Target, bacterial taurine–pyruvate aminotransferase: MACAVALANIQIIQSQNLVGHVHDDVGPYLAEAYALLGEHPLVGAAETCGLMGALLLVQDKAKLTPFDAAVGIGMVCRGHCFANGLIMRAVGNRMIIAPPLVITRRQIDEMVALIRRCLDLTLADVRRNGWDR

Starting nanobody, numbered sequentially along the chain: QVQLVESGGGLVQAGGSLRLSCAASESTSSIDAMGWFRQAPGPEREFVATIMWSGGITYYRNSVKGRFTISRDNAKNTVYLQMNNMKPEDTAVYYCAAGGYFFEVVIGRADYWGQGTQVTVSS

This is the structural model for those sequences.
């Protein structure tokens, strides 16, 4: 059972040229789009590897001051993402996304724009609740 | 062959307003983002603002955010840049740009470019 599933997955990757798709097209495109998120006030770091993206959310961007763990800032941001149709993993103050290998540039446009909107909503929560102090 | 035609440039006093227009000669599936770049005297063309044709998502250069507004009229294949509270540093040739992908237009890798319209802000 497991060997047959693994072989089918390898055949799909090869037949659709998914390594080339990620390496030569959508991976570089995502990296450029994701880097722009690093300009957001909440974002201390924006990093990608292939199609995996991570954002570090910070209380003070100049000093890279972390939020108090009791705030659960990653879960606050994830809640906004979920409400807007985007599923992300929150690990402490980090937001992690791993879109499917078949993602298109247009879907990356929509995804990154939604992430930016969710960061804005999270920032509004931070200010309303005084979490930036 | 898509042509972009800018209009609305001119001379304005500091603190004043101008509205730029850019009309695309035809509707095509190869355009899903339109925006504006500007070039002051010197080598660098800098990003100003971009709008996604579908959904109306916008992105602005930080120095113009809150002063400039990009908008679209899809029926006319036209994008507008409303420029308020203008400053002498806004003086430049403004170029319309268009392409199929939003963030490619944002970073200046657009497929189509206009010929530019001069905007001059006097103190």
């Amino acid at each position: 059972m497991a060997c047959a599933v693994a072989l089918a997955n390898i055949q799909i990757i090869q037949s659709q040229n998914l390594v080339g798709h990620v390496h030569d097209d959508v991976g570089p495109y995502l990296a450029e789009a994701y880097a722009l998120l690093g300009e957001h006030p909440l974002v201390g770091a924006a990093e990608t590897c292939g199609l995996m993206g991570a954002l570090l959310l910070v209380q003070d961007k100049a000093k890279l001051t972390p939020f108090d763990a009791a705030v659960g800032i990653g879960m606050v941001c994830r809640g906004h993402c979920f409400a807007n149709g985007l599923i992300m993993r929150a690990v402490g103050n980090r937001m992690i996304i791993a879109p499917p290998l078949v993602i298109t540039r247009r879907q990356i446009d929509e995804m990154v724009a939604l992430i930016r909107r969710c960061l804005d909503l999270t920032l509004a929560d931070v200010r309303r609740n005084g979490w930036d102090r | 062959q898509v042509q972009l035609v800018e209009s609305g440039g001119g001379l304005v006093q500091a603190g004043g307003s101008l509205r730029l227009s850019c009309a695309a000669s035809e509707s095509t599936s190869s355009i899903d983002a339109m925006g504006w770049f500007r070039q002051a005297p010197g080598p660098e063309r800098e990003f100003v603002a971009t709008i996604m044709w579908s959904g109306g998502i916008t992105y602005y250069r930080n120095s113009v955010k809150g002063r400039f507004t990009i908008s679209r009229d899809n029926a006319k294949n036209t994008v507008y840049l409303q420029m308020n509270n203008m400053k002498p540093e806004d003086t430049a040739v403004y170029y319309c740009a268009a392409g199929g992908y939003f963030f490619e237009v944002v970073i200046g890798r657009a497929d189509y470019w206009g010929q530019g319209t001069q905007v001059t802000v006097s103190s």

None of these binders has been made or assayed, and all structures and binding effects are predictions.

Gly100Glu changes a binder CDR3 residue that only grazes target Arg106. The predicted consequence for complex formation is a gain. The new carboxylate forms a salt bridge with Arg106, which may help in this particular background, though it need not be the cause. This variant becomes the template, the design on which further mutations are made.

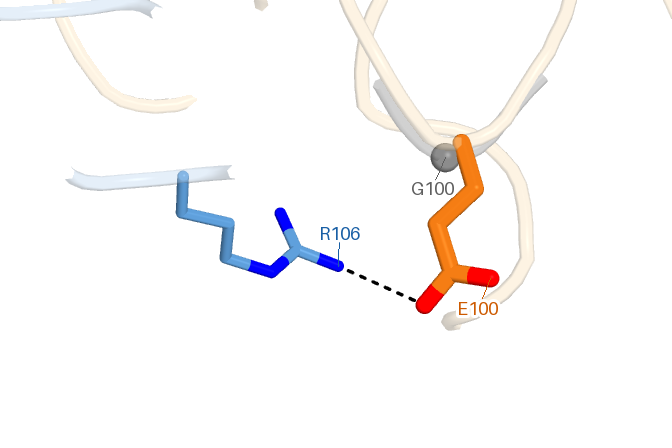
Gly100Glu beside target Arg106, with the old side chain in gray, the new one in orange and target residues in blue. Each close-up shows one of several predicted models, with close polar atoms joined by dashes; the discussion ignores those that don't recur across predictions.

Phe103Tyr adds a hydroxyl to a CDR3 ring that rests against target Tyr29, Ala33, Leu36, Asp109 and Val112, with a backbone hydrogen bond to Tyr29. This variant is predicted to bind about as well as the template. Tyrosine keeps the same contacts, suggesting that the ring does the work and the hydroxyl adds little. Phe103 stays.

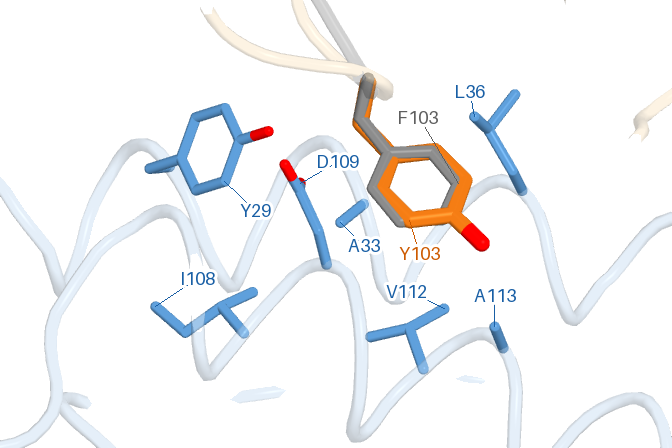
Phe103Tyr among target Tyr29, Ala33, Leu36, Asp109 and Val112.

Tyr59His and Phe102Ile come together. In CDR2, Tyr59 lies against target Leu36 and Arg116 and hydrogen-bonds to Glu39 and Arg116; in CDR3, Phe102 touches target Asp109 and makes a backbone hydrogen bond to it. With both mutations, the modelled complex weakens sharply. The binder cannot be placed reliably, so there are no new contacts to read, and neither mutation can be blamed alone. Both are dropped.

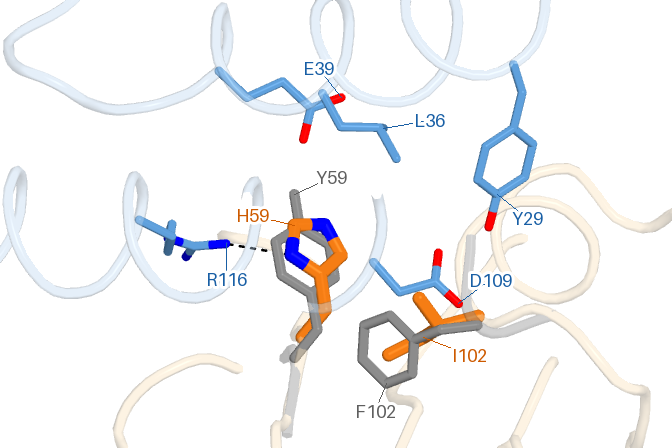
Tyr59His and Phe102Ile with target Tyr29, Leu36, Glu39, Asp109 and Arg116.

Under evaluation next is Ser29Asn, at a CDR1 serine that just brushes target Arg106. The resulting binder is predicted to be about as tight as the template. Asn29 finds no lasting partner. Binder Ser54 gains a hydrogen bond to Arg106, while binder Glu100 loses its salt bridge and Tyr101 its contact with that arginine. These shifts may cancel or simply matter little. Ser29 stays.

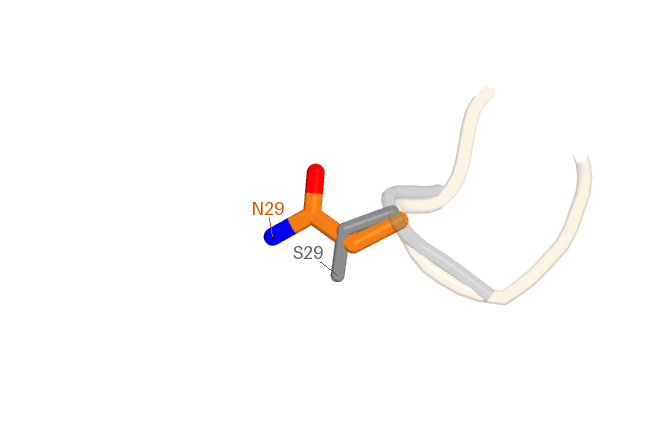
Ser29Asn, with no target residue near enough to draw.

Arg109Tyr replaces the CDR3 arginine that forms a salt bridge with target Glu32. For this variant, predicted affinity declines steeply. No dependable bound arrangement emerges, but a plausible cause is that neutral tyrosine cannot supply the positive charge that paired with Glu32. The template keeps Arg109.

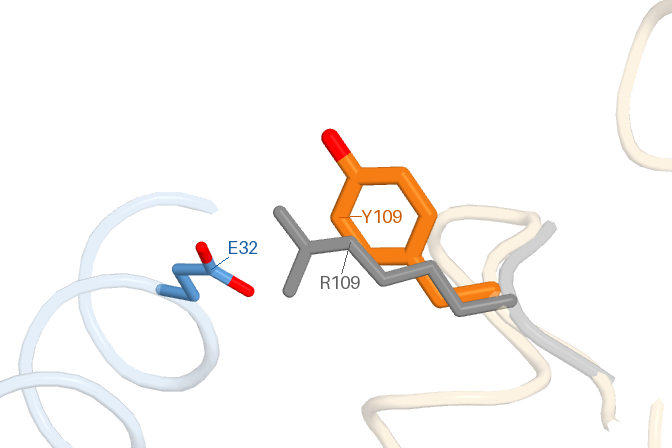
Arg109Tyr with target Glu32.

Asp32Trp puts a large aromatic group in CDR1, where the aspartate lies against target Arg106 and pairs with its charge. The computed effect on complex formation is negligible. Tryptophan loses the salt bridge but still contacts Arg106. Binder Ser29 gains a backbone hydrogen bond to that arginine, binder Ile107 reaches target Leu36, and binder Glu104 comes near the like charge of target Glu32. Gains and losses may balance, and the mutation is not kept.

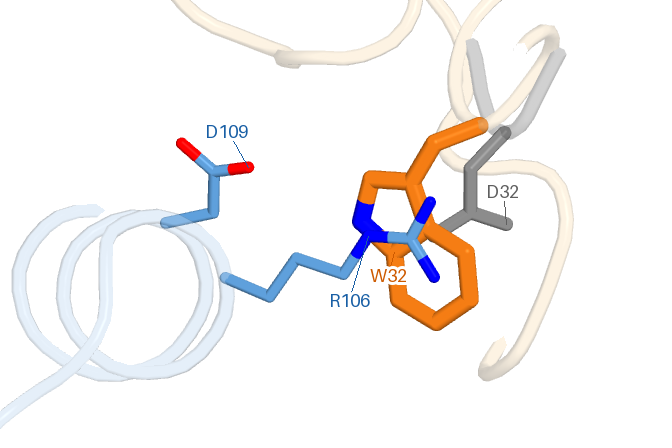
Asp32Trp with target Arg106 and Asp109.

Tyr59Leu removes the CDR2 phenol that touches target Leu36 and Arg116 and hydrogen-bonds to Glu39 and Arg116. This variant is expected to bind the target less well. Leucine retains only the contact with Arg116, probably because it is shorter and has no polar tip. Tyr59 stays.

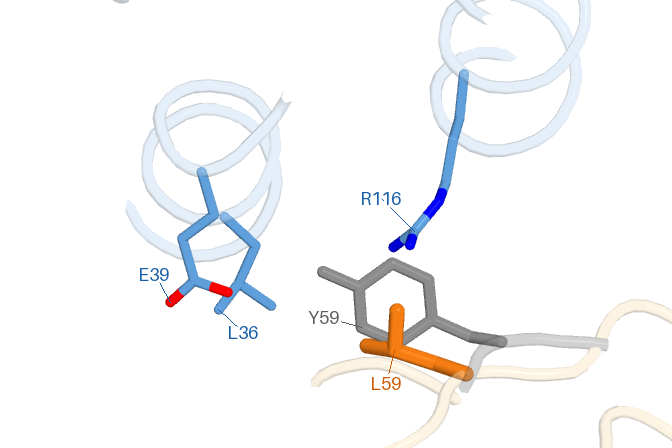
Tyr59Leu with target Leu36, Glu39 and Arg116.

Ile107Tyr alters a CDR3 residue that leans on target Glu32. Owing to this mutation, the modelled complex strengthens. Tyrosine keeps that contact, hydrogen-bonds to the Glu32 backbone and extends to target Leu36. Fuller coverage of this helix face is a likely reason, and Tyr107 enters the template.

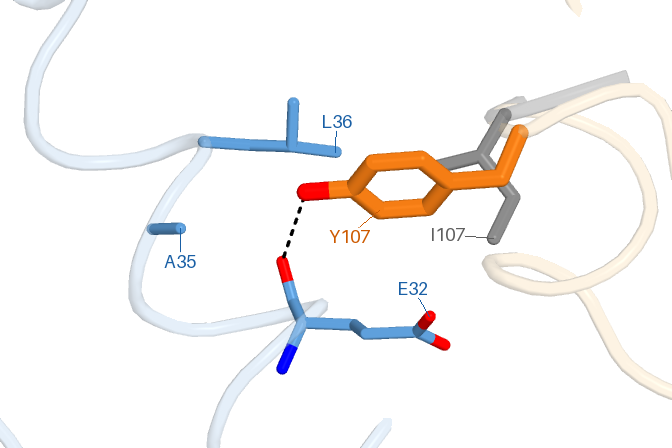
Ile107Tyr with target Glu32, Ala35 and Leu36.

Phe102Leu and Tyr107Phe are paired in CDR3. Phe102 has its contact and backbone hydrogen bond with target Asp109, while Tyr107 covers target Glu32 and Leu36 and bonds to the Glu32 backbone. The resulting binder is predicted to be tighter than the template. Leu102 preserves the Asp109 interactions, and Phe107 covers the same residues without the hydrogen bond.

Elsewhere, binder Tyr59 trades a hydrogen bond with target Glu39 for one with Arg116. The backbone of binder Tyr60 also bonds to Arg116, and binder Asn62 bonds to the Glu39 backbone. The gain may reflect this resettling, but cannot be assigned to either mutation. Both are carried forward.

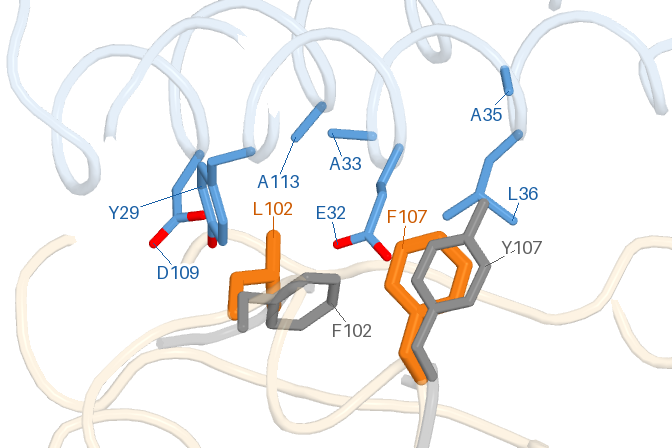
Phe102Leu and Tyr107Phe with target residues including Glu32, Leu36 and Asp109.

Glu100Ile removes the CDR3 charge that pairs with target Arg106. Predicted affinity holds steady. Isoleucine hardly reaches the arginine, binder Asn62 loses its bond to target Glu39, and binder Lys65 loses contact with target Asp120. The salt bridge appears dispensable in this template, which nevertheless keeps Glu100.

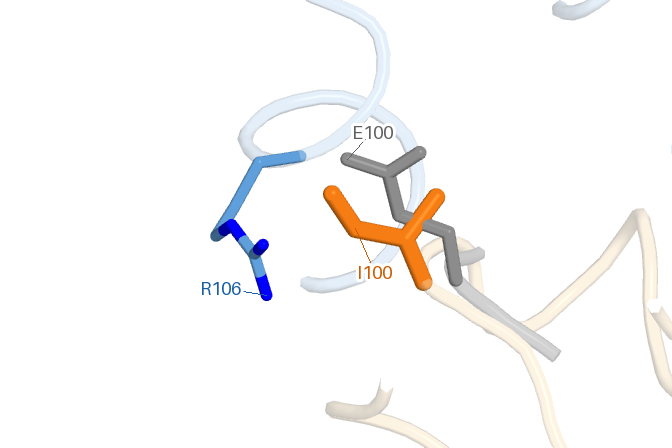
Glu100Ile with target Arg106.

Thr58Gln and Arg109Lys change a CDR2 residue that skims target Ala113 and the CDR3 partner of target Glu32. The predicted consequence for complex formation is a loss. Gln58 has no stable contact, while Lys109 maintains the salt bridge. Binder Val106 gains contact with target Leu36, but binder Lys65 and Glu104 lose theirs with target Asp120 and Tyr29, respectively. Lysine may imitate arginine's geometry imperfectly, although Gln58 could equally be responsible. Neither is kept.

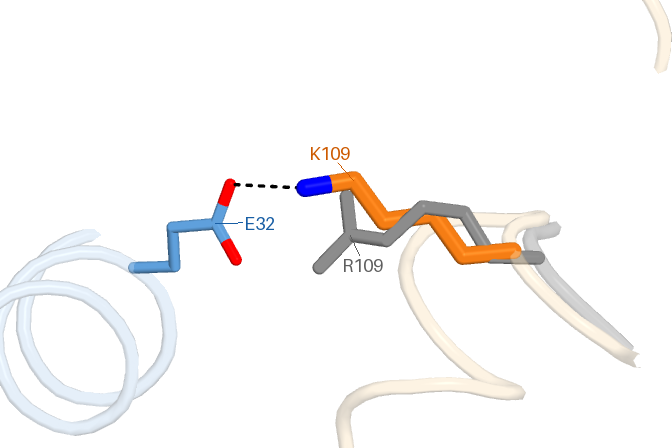
Arg109Lys with target Glu32.

Tyr59Thr shortens the CDR2 side chain that now lies against target Leu36 and Arg116 and hydrogen-bonds to the latter. This variant is predicted to bind far less well. Threonine scarcely reaches Arg116, and contacts disappear between binder Ile57 and target Glu110 and between binder Glu104 and target Tyr29. Together with the leucine result, this suggests that the position needs tyrosine's length and bulk. The template is unchanged.

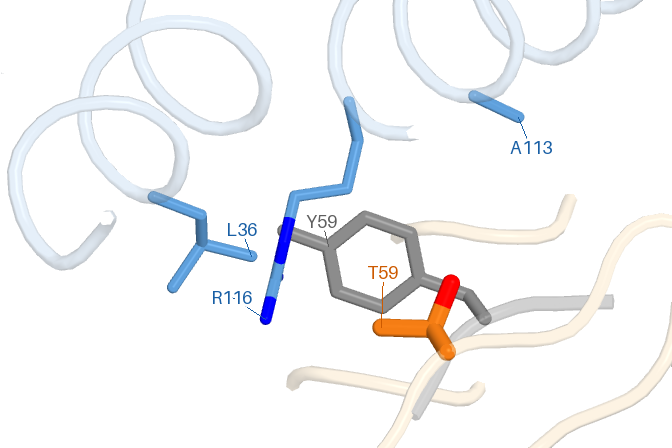
Tyr59Thr with target Leu36, Ala113 and Arg116.

Tyr101Trp and Leu102Ala alter neighbours in CDR3. Tyr101 sits against target Tyr29 and Arg105, and Leu102 holds target Asp109 by contact and a backbone hydrogen bond. Owing to the pair, the modelled complex weakens greatly. Its geometry is too uncertain to give contacts. Crowding by tryptophan or a gap left by alanine could be responsible, but the two are not separated. Both are dropped.

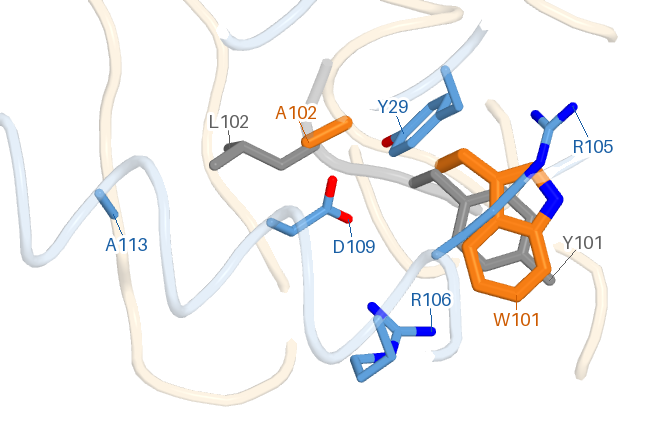
Tyr101Trp and Leu102Ala with target Tyr29, Arg105, Arg106, Asp109 and Ala113.

Phe107Leu exchanges the CDR3 ring over target Glu32 and Leu36 for a smaller aliphatic group. The resulting binder is computed to be tighter than the template. Leucine touches the same residues, and binder Tyr59 loses its contact with Leu36, so the contacts do not explain the gain. An aromatic ring is evidently unnecessary here, and Leu107 joins the template.

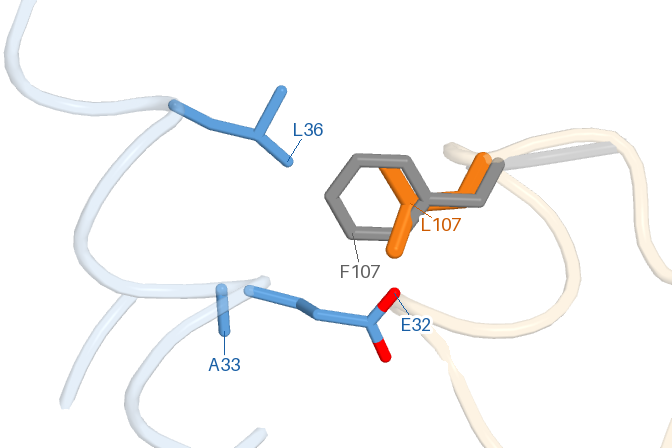
Phe107Leu with target Glu32, Ala33 and Leu36.

Leu107Pro replaces that same leucine, which rests on target Glu32 and Leu36. For this variant, predicted affinity falls sharply. Proline loses Glu32 and only grazes Leu36, and binder Glu104 comes away from target Tyr29. Its compact ring probably covers too little of the helix, and its constrained backbone may distort CDR3. Leu107 stays.

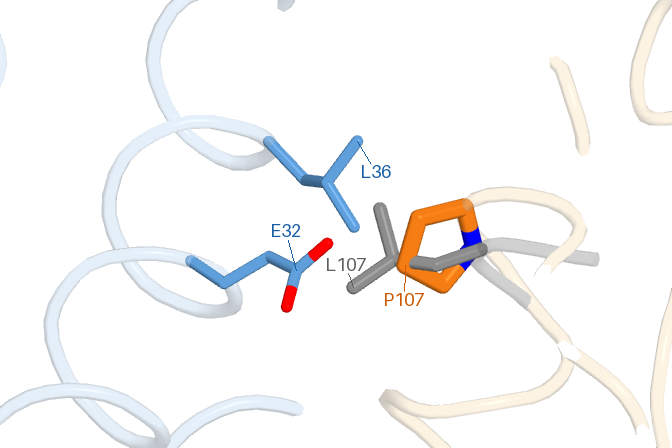
Leu107Pro with target Glu32 and Leu36.

Glu104Met neutralizes a CDR3 residue that touches target Tyr29 and forms a salt bridge with target Arg105. It makes essentially no difference to predicted complex formation. Methionine keeps the Tyr29 contact without the charge pair, which suggests that this salt bridge contributes little overall. The template retains Glu104.

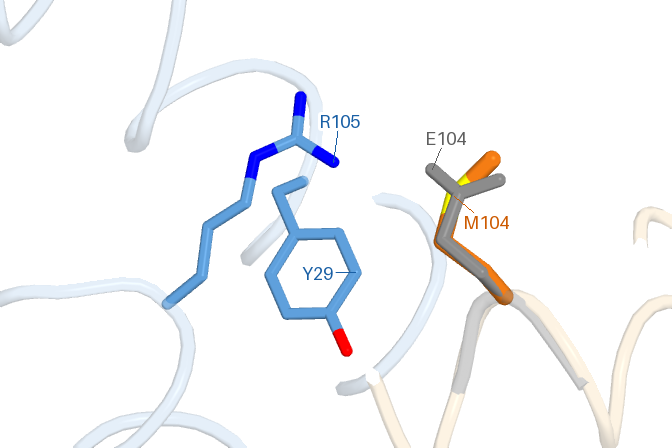
Glu104Met with target Tyr29 and Arg105.

Glu100Thr puts a small polar residue in place of the CDR3 glutamate paired with target Arg106. This variant is expected to bind about the same. Threonine makes only glancing contact with the arginine, again implying that the charge is optional here. The mutation is not kept.

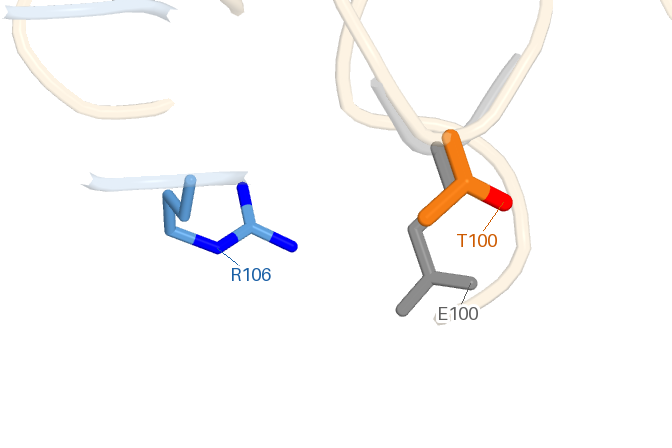
Glu100Thr with target Arg106.

Glu100Gly restores the starting residue, removing the side chain that bridges to target Arg106. The modelled complex stays about as stable as before. Glycine has no persistent target contact. Glutamate's early advantage may have faded as the rest of CDR3 changed, though the contacts do not establish why. Glu100 stays.

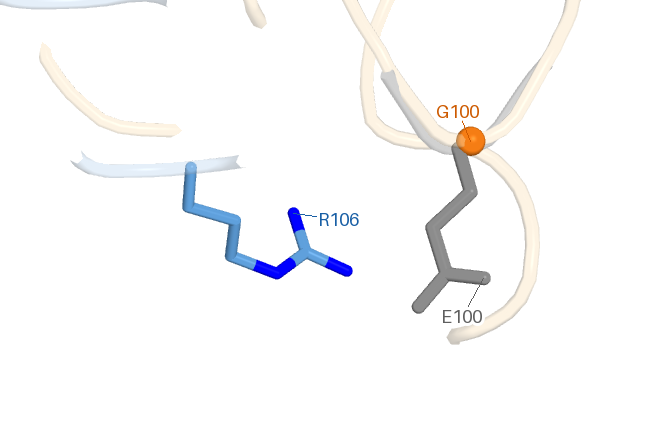
Glu100Gly with target Arg106.

The best design overall carries Gly100Glu, Phe102Leu and Ile107Leu. It is predicted to bind far better than the starting nanobody, with a confidently modelled interface.

Final sequence: QVQLVESGGGLVQAGGSLRLSCAASESTSSIDAMGWFRQAPGPEREFVATIMWSGGITYYRNSVKGRFTISRDNAKNTVYLQMNNMKPEDTAVYYCAAGEYLFEVVLGRADYWGQGTQVTVSS

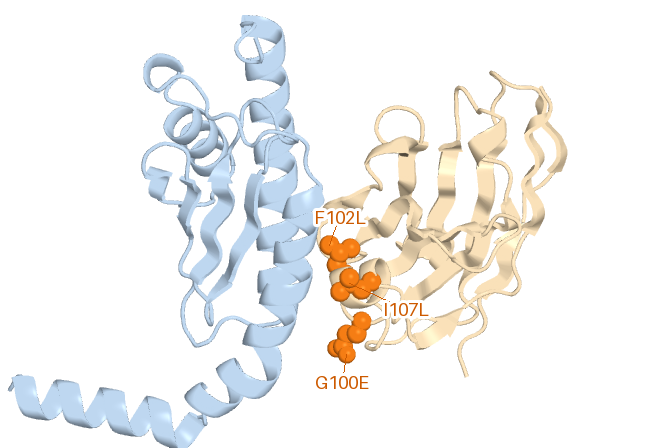
The final complex, with the target in pale blue, the binder in pale orange and the side chains that differ from the start as orange spheres.

The predictions favor a binder that lays hydrophobic CDR3 side chains across the target's helices. Binder position 103 accepts phenylalanine or tyrosine against target Tyr29, Ala33, Leu36 and Val112. Position 107 does best with leucine spanning target Glu32 and Leu36. Leucine or phenylalanine at binder position 102 maintains the contact and backbone hydrogen bond with target Asp109. Around this core, the models favor binder Tyr59 against target Arg116 and binder Arg109 paired with target Glu32.

Salt bridges to target Arg105 and Arg106 look more negotiable: binder Asp32, Glu104 and, in the later templates, Glu100 can each be replaced with little predicted effect. The changes to avoid are smaller side chains at binder position 59, proline at 107 and tyrosine in place of the charge at 109. The pairs Tyr59His with Phe102Ile, Thr58Gln with Arg109Lys, and Tyr101Trp with Leu102Ala are also disfavored, although each mutation's share remains unresolved.